# A minibinder against GreA, edit by edit

A proline in a short helical stretch, with an alanine beside it, marks this binding site on the transcription elongation factor GreA from the Patescibacteria group. The binder is a helical protein of 92 residues.

Target sequence: MTDNKFYVTKERLEELQKELETLKTEKQIEVAERLKRAKEFGDLSENSEYSEAKEEQAQVAGRVFELENMIKNVAIIKKAAGKETVQIGSTFTVKKDGREFRYTLVGSEEAHPAEGKISNESPLGRAFLDKKAGASVMVETPGGKVEYLLVSIE

Starting binder: SEEEREREERKRRQRRGRKERRKRAKTPKGRLIFHIQEALENAEDGDEGLFYDSGYIVLKLTPDPEVKRRLEKAEPDPERFAEALREYLKEL

This is the structural model for those sequences.
């Protein structure tokens, strides 16, 4: 498999790098101190506190590993205002049933639907990829076909 | 204005809640719970597109084939799918 890239904007890459820095400098130190204190004051705050701290340490280490891998394999995409078609990195506004919704098309690892960040592999993301402002976009959902109007691309 | 401050405070609470859930979503189980909760919030907000996108992620993350089939069977009906997601959340 030759395409193992994580497609992100420059701004998103900076956010990932900042998260990694925080984990390596602040969080890892905090957890190490929790483990040290749990071992020193033993039996009353004991096995439960130590066990929770060990679990957190593993979670932090896992997230650090994920972030390092993502950053190592990143491909920067340009976010261009007024782009002709929806691409990964595009933010666009759609209309359905008189309501407007604002979405950003992102790679699968970046998907956060509650923030409007939809995956290029999802039903919604696949339908809007390469579409132009003014287009009527038919999205096939498990609940049926839903029609959207692509109002604008930022 | 007082209305503007109230709106800003509500937005800050929502962002803090999402950040806290995201921090807990660092394990496979935690990520699954996070996306189920996001799907249910999108359903309540009336954002059908995001509801199904969140549901798509839940299905991808679901390891148990029987649970996956149960969810897929409910998926064509938004209300049944939301109910199935709530039941799944209780099992986790």
């Amino acid at each position: 498999m030759t395409d193992n890239k994580f497609y992100v904007t420059k701004e998103r890459l900076e956010e990932l790098q900042k998260e990694l820095e925080t984990l390596k400098t602040e969080k890892q130190i905090e957890v190490a101190e929790r483990l040290k204190r749990a071992k020193e004051f033993g039996d009353l705050s004991e096995n439960s506190e130590y066990s929770e701290a060990k679990e957190e340490q593993a979670q932090v280490a896992g997230r650090v590993f994920e972030l390092e891998n993502m950053i190592k394999n990143v491909a920067i995409i340009k976010k261009a205002a007024g782009k002709e078609t929806v691409q990964i990195g595009s933010t666009f506004t759609v209309k359905k049933d008189g309501r407007e919704f604002r979405y950003t098309l992102v790679g699968s690892e970046e998907a956060h639907p509650a923030e409007g960040k939809i995956s290029n592999e999802s039903p919604l993301g696949r339908a809007f990829l390469d579409k132009k402002a003014g287009a009527s976009v038919m999205v096939e959902t498990p609940g049926g076909k839903v029609e959207y109007l692509l109002v604008s691309i930022e | 204005s007082e209305e503007e401050r109230e709106r800003e405070e509500r937005k800050r609470r929502q962002r803090r809640g999402r950040k806290e859930r995201r921090k807990r979503a660092k394990t496979p189980k935690g990520r699954l719970i996070f996306h189920i909760q996001e799907a249910l919030e999108n359903a309540e907000d009336g954002d059908e597109g995001l509801f199904y996108d969140s549901g798509y992620i839940v299905l991808k993350l679901t390891p148990d084939p029987e649970v996956k089939r149960r969810l897929e069977k409910a998926e064509p009906d938004p209300e049944r799918f939301a109910e199935a997601l709530r039941e799944y959340l209780k099992e986790l």

Structures and outcomes are computed rather than measured, with each edit's effect inferred from a predicted interface.

The proline is target Pro113. Binder helix 3 lies across it and reaches target Ser122, Leu124 and the loop around Pro142, while helix 2 meets target Ala114.

## Round 1: Asp47Glu

Binder Asp47, in a loop, rests against target Phe101 and hydrogen-bonds to target Tyr103. The predicted call on Asp47Glu is that it enhances binding, so it is carried forward. The longer glutamate keeps the Phe101 contact but loses the hydrogen bond, which leaves the gain unexplained.

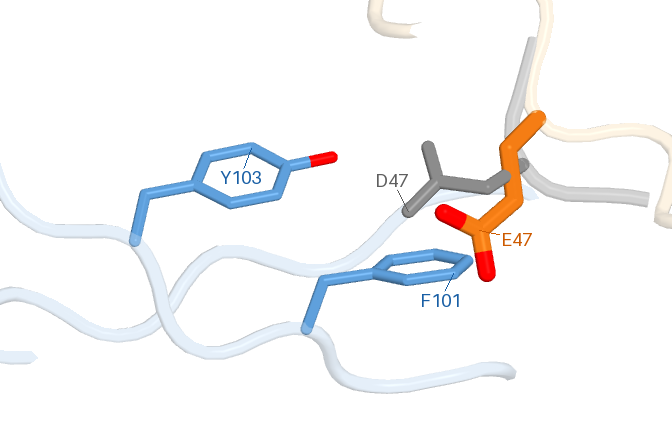
Asp47Glu beside target Phe101 and Tyr103, with the old side chain gray, the new one orange and target residues blue. Dashes in these pictures mark polar contacts in a single prediction; some don't hold up in repeat predictions, and the text doesn't count them.

## Round 2: Arg7Gln, Leu50Ile and Asp53Leu

Binder Arg7, in helix 1, sits near target Arg99. In helix 3, Leu50 touches target Tyr103, Pro113 and Leu124, while Asp53 hydrogen-bonds to target Ser122 and the Leu124 backbone. Taken together, Arg7Gln, Leu50Ile and Asp53Leu appear to disfavor predicted binding strongly. The variant cannot be placed reliably. Leucine's inability to form the aspartate's hydrogen bonds is a plausible cause, though no edit is isolated.

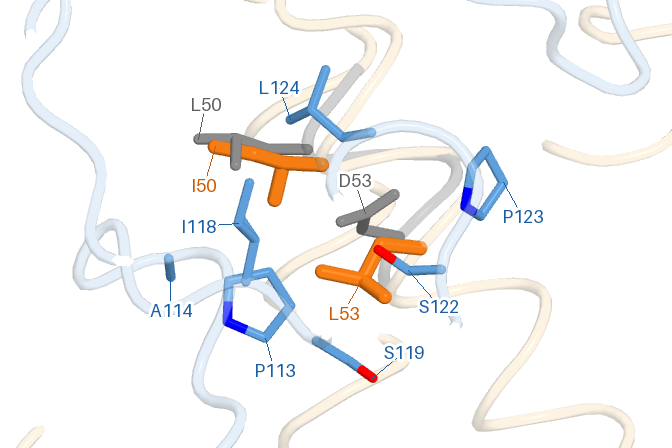
Asp53Leu and Leu50Ile laid onto the earlier pose, near target Pro113, Ser122 and Leu124.

## Round 3: Glu75Val

Binder Glu75, in helix 4, leans on target Pro142. Given Glu75Val, the binder is expected to bind far worse. No dependable pose emerges; perhaps a short, branched, nonpolar side chain cannot replace glutamate's reach and charge.

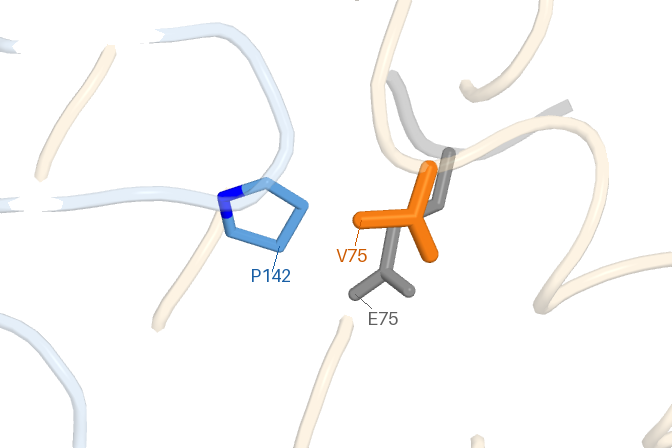
Glu75Val laid onto the earlier pose, beside target Pro142.

## Round 4: Glu75Lys

Glu75Lys reverses the charge of the same binder residue against target Pro142. Predicted affinity, with the running best as reference, decreases. The pose is again uncertain, but since lysine is long and flexible, length alone seems insufficient.

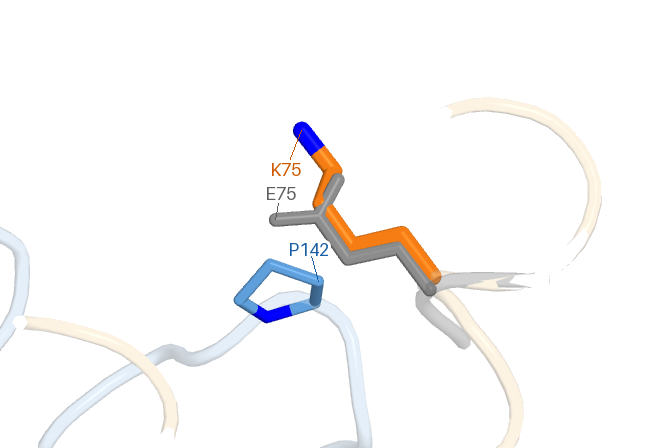
Glu75Lys superimposed on the earlier pose, next to target Pro142.

## Round 5: Asn42Leu

Binder Asn42, in helix 2, only grazes target Pro113 and Ala114. In the Asn42Leu variant, modelled recognition is greatly improved, and it becomes the running best. Leucine settles against both residues, probably covering their nonpolar surface better than a polar amide can.

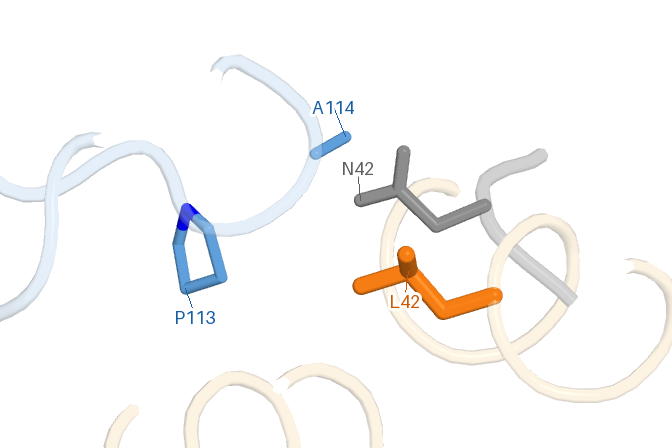
Asn42Leu at target Pro113 and Ala114, with the old binder laid onto the new pose.

## Round 6: Tyr52Ile

Binder Tyr52, in helix 3, lies along target Thr141, Pro142 and Gly143. The prediction for Tyr52Ile is sharply reduced binding. Isoleucine touches target Pro123 and Thr141 but misses the other two, and a new contact from binder Pro76 to Pro142 does not compensate. A broad ring likely suits this proline-glycine loop better.

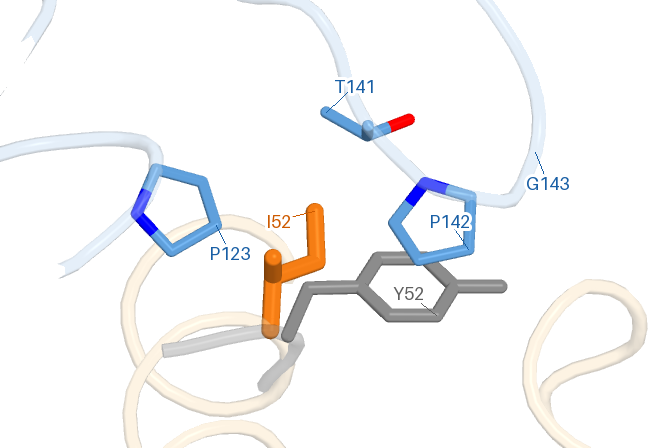
Tyr52Ile among target Pro123, Thr141, Pro142 and Gly143.

## Round 7: Ser54Tyr

Binder Ser54, in helix 3, touches target Pro113. On its own, Ser54Tyr appears to disfavor modelled binding heavily. Tyrosine adds contact with target Ala114 and a hydrogen bond to its backbone, but binder Leu42 loses both Pro113 and Ala114. The ring seems to crowd out a more valuable neighbor.

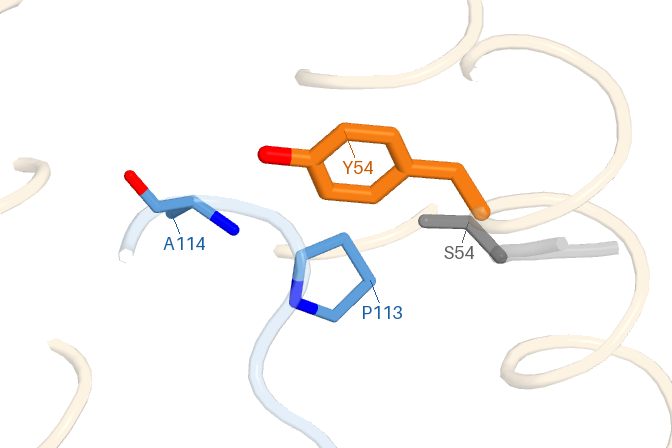
Ser54Tyr beside target Pro113 and Ala114.

## Round 8: Glu38Arg

Binder Glu38, in helix 2, meets target Ala114 near the like charge of target Glu115. With Glu38Arg, the binder is predicted to bind worse. Arginine keeps the Ala114 contact and removes the apparent repulsion, so the contacts do not account for the loss.

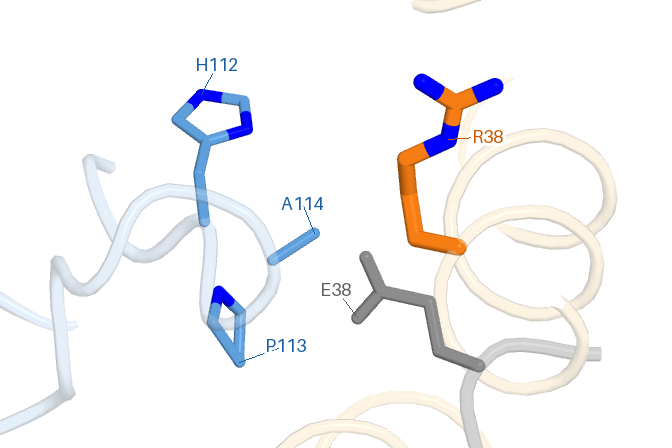
Glu38Arg near target His112, Pro113 and Ala114.

## Round 9: Gly49Ser

Binder Gly49, in helix 3, just brushes target Leu124 and Tyr148. Computed affinity following Gly49Ser is roughly maintained, and the edit is not kept. Serine contacts Leu124 and hydrogen-bonds to Tyr148, but other contacts rearrange, with binder Leu50 leaving Leu124. Gains and losses may cancel.

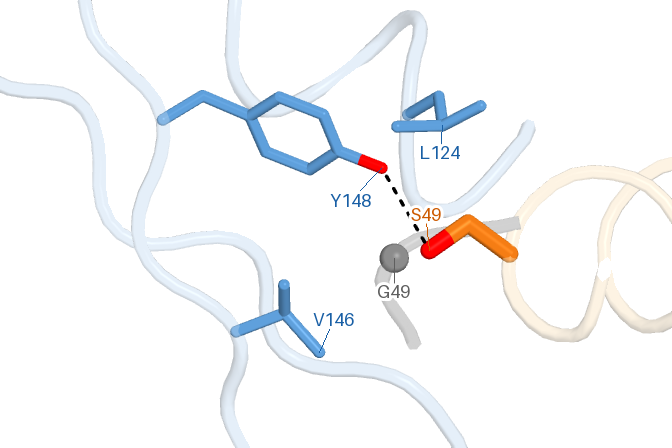
Gly49Ser with target Leu124, Val146 and Tyr148.

## Round 10: Asp53Lys

Binder Asp53 nestles among target Pro113, Ser122 and Leu124, hydrogen-bonding to the last two. In the Asp53Lys variant, predicted recognition is far poorer than in the running best. No trustworthy pose results. A backbone amide here likely needs a compact acceptor, which neither lysine nor the earlier leucine supplies.

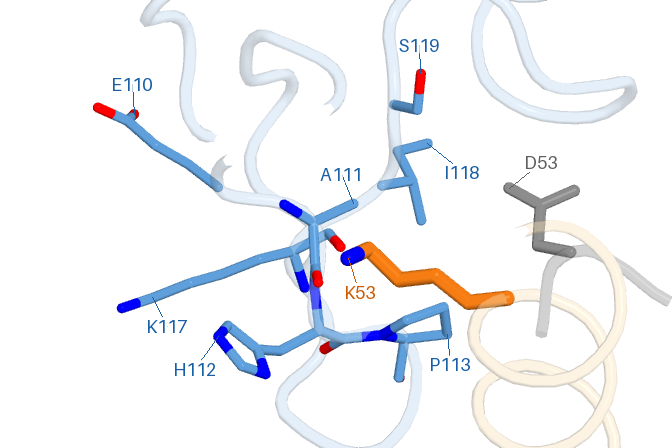
Asp53Lys laid onto the earlier pose, near target His112, Pro113 and Ile118.

## Round 11: Lys26Asn

Binder Lys26, in helix 1, scarcely reaches target Glu66. The predicted call on Lys26Asn is essentially no change, so lysine stays. Asparagine makes no lasting target contact, suggesting that this peripheral position contributes little.

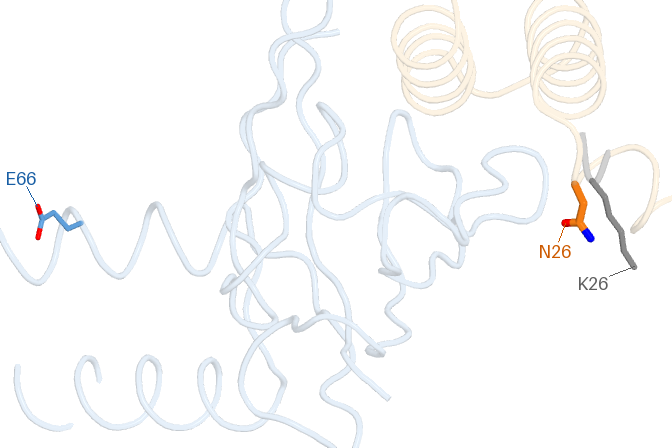
Lys26Asn near target Glu66.

## Round 12: Glu75Thr

Glu75Thr puts a small polar residue where the binder's glutamate meets target Pro142. Taken alone, it appears to disfavor computed binding. Threonine still touches Pro142, and polar contacts even appear elsewhere, so the contacts offer no explanation. With valine and lysine also scoring lower, the negative charge may matter.

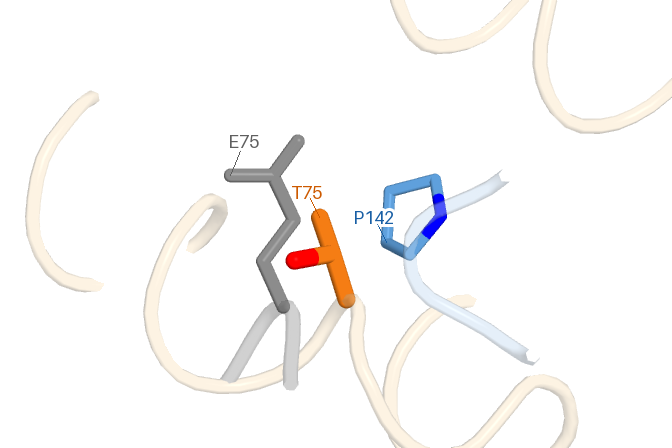
Glu75Thr at target Pro142, with the old binder laid onto the new pose.

## Round 13: Asp45Asn, Gly49Asp and Ser54Gln

Binder Asp45, in helix 2, has no stable target partner; Gly49 skims target Leu124 and Tyr148, and Ser54 touches target Pro113. Given Asp45Asn, Gly49Asp and Ser54Gln, the binder is expected to bind better, and all three are carried forward.

Asp49 forms a salt bridge with target Lys96, lies against Leu124 and hydrogen-bonds to Tyr148. Gln54 retains Pro113, and Asn45 remains unengaged. Binder Glu47 trades target Phe101 for a salt bridge with target Arg99, while binder Leu42 loses Pro113. Pairing acids with this basic patch is an attractive explanation, but no single edit can be credited.

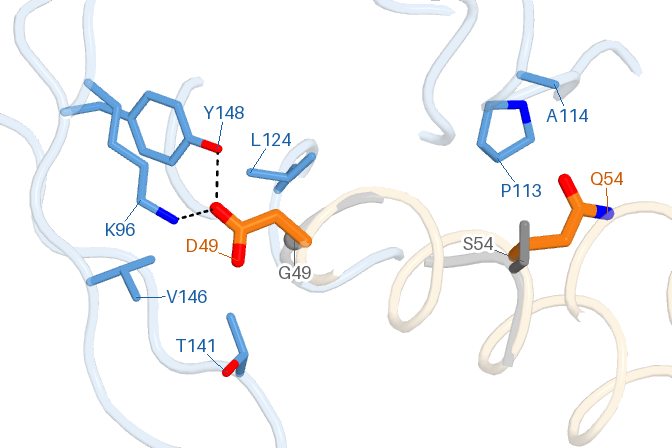
Gly49Asp and Ser54Gln with target Lys96, Pro113, Leu124 and Tyr148, the old binder laid onto the new pose.

## Round 14: Leu42Thr

Binder Leu42 now rests on target Ala114. Following Leu42Thr, predicted affinity falls steeply from the running best. Threonine touches target Pro113 instead, and binder Glu47 loses its salt bridge. Like the original asparagine, threonine is probably too short and polar for this patch.

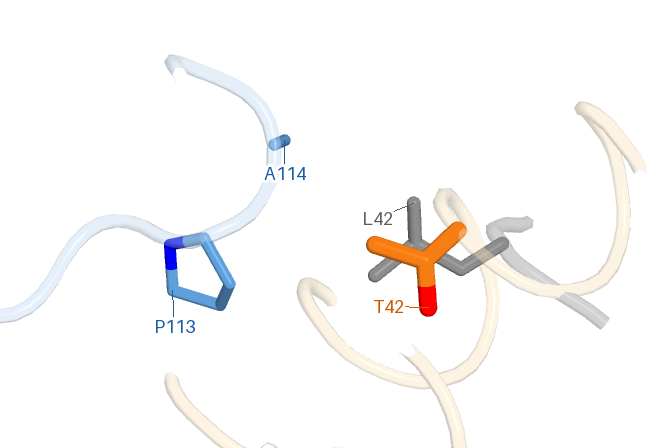
Leu42Thr beside target Pro113 and Ala114.

## Round 15: Arg22Glu, Ile36Leu and Leu61Lys

Binder Arg22, Ile36 and Leu61, in helices 1, 2 and 3 respectively, make no persistent target contacts. With Arg22Glu, Ile36Leu and Leu61Lys, modelled recognition is much poorer. Lys61 gains a salt bridge to target Glu109, but Glu22 approaches target Glu115, and binder Glu47 loses target Arg99. Leu36 stays unengaged. Charge repulsion or disturbed helix packing could contribute, though the edits cannot be separated.

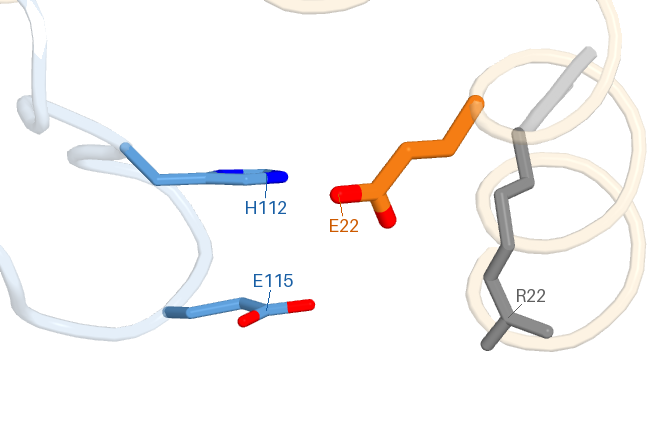
Arg22Glu near target His112 and Glu115, with the old binder laid onto the new pose.

## Round 16: Arg31His, Glu47Met and Asp49Asn

Binder Arg31 (helix 2), Glu47 and Asp49 form salt bridges with target Glu66, Arg99 and Lys96, respectively. The prediction for Arg31His, Glu47Met and Asp49Asn together is reduced binding. The pose shifts: His31 and Met47 have no steady partners, while Asn49 meets target Phe101 and hydrogen-bonds to target Tyr103. The lost bridges may collectively help hold the binder in register.

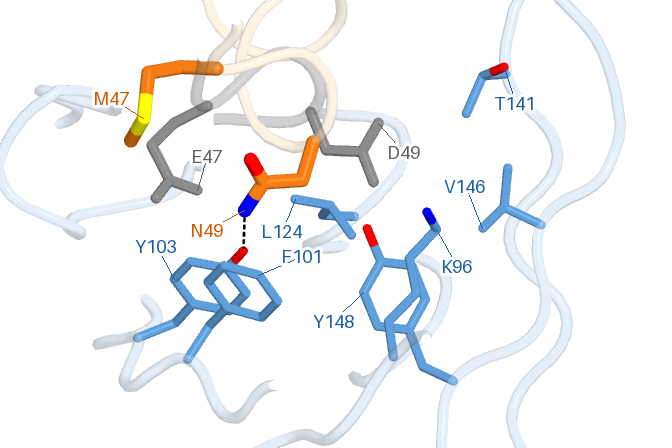
Asp49Asn and Glu47Met near target Lys96, Phe101, Tyr103 and Tyr148.

## The best design and what GreA wants

The best design is that of round 13, carrying Asn42Leu, Asp45Asn, Asp47Glu, Gly49Asp and Ser54Gln. Its interface is confidently modelled, and it is predicted to bind far better than the start.

Final binder: SEEEREREERKRRQRRGRKERRKRAKTPKGRLIFHIQEALELAENGEEDLFYDQGYIVLKLTPDPEVKRRLEKAEPDPERFAEALREYLKEL

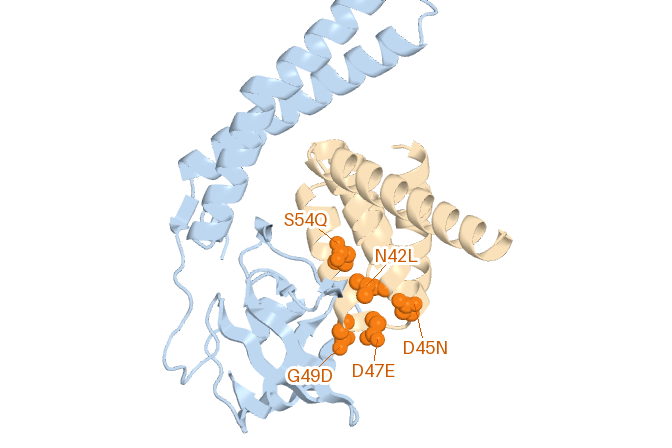
The final complex, with the target pale blue, the binder pale orange and side chains that differ from the start as orange spheres.

The predictions favor an interface built on binder helix 3, with a compact hydrogen-bond acceptor at 53 for target Ser122 and the Leu124 backbone, and an aromatic ring at 52 along the target's Pro142 loop. Target Pro113 and Ala114 suit nonpolar cover, supplied by binder Leu50, Ile57 and especially Leu42. Binder Tyr56 and Lys60 engage target Glu121, though neither is varied.

Around this core, the predictions favor glutamate at binder positions 38 and 75 and, more tentatively, acids at 47 and 49 facing target Arg99 and Lys96, with Arg31 opposite target Glu66. They disfavor a bulky ring at 54, a short polar residue at 42, and giving up the ring at 52 or the acceptor at 53. An added contact is no guarantee of better predicted binding, particularly when it displaces a neighbor's.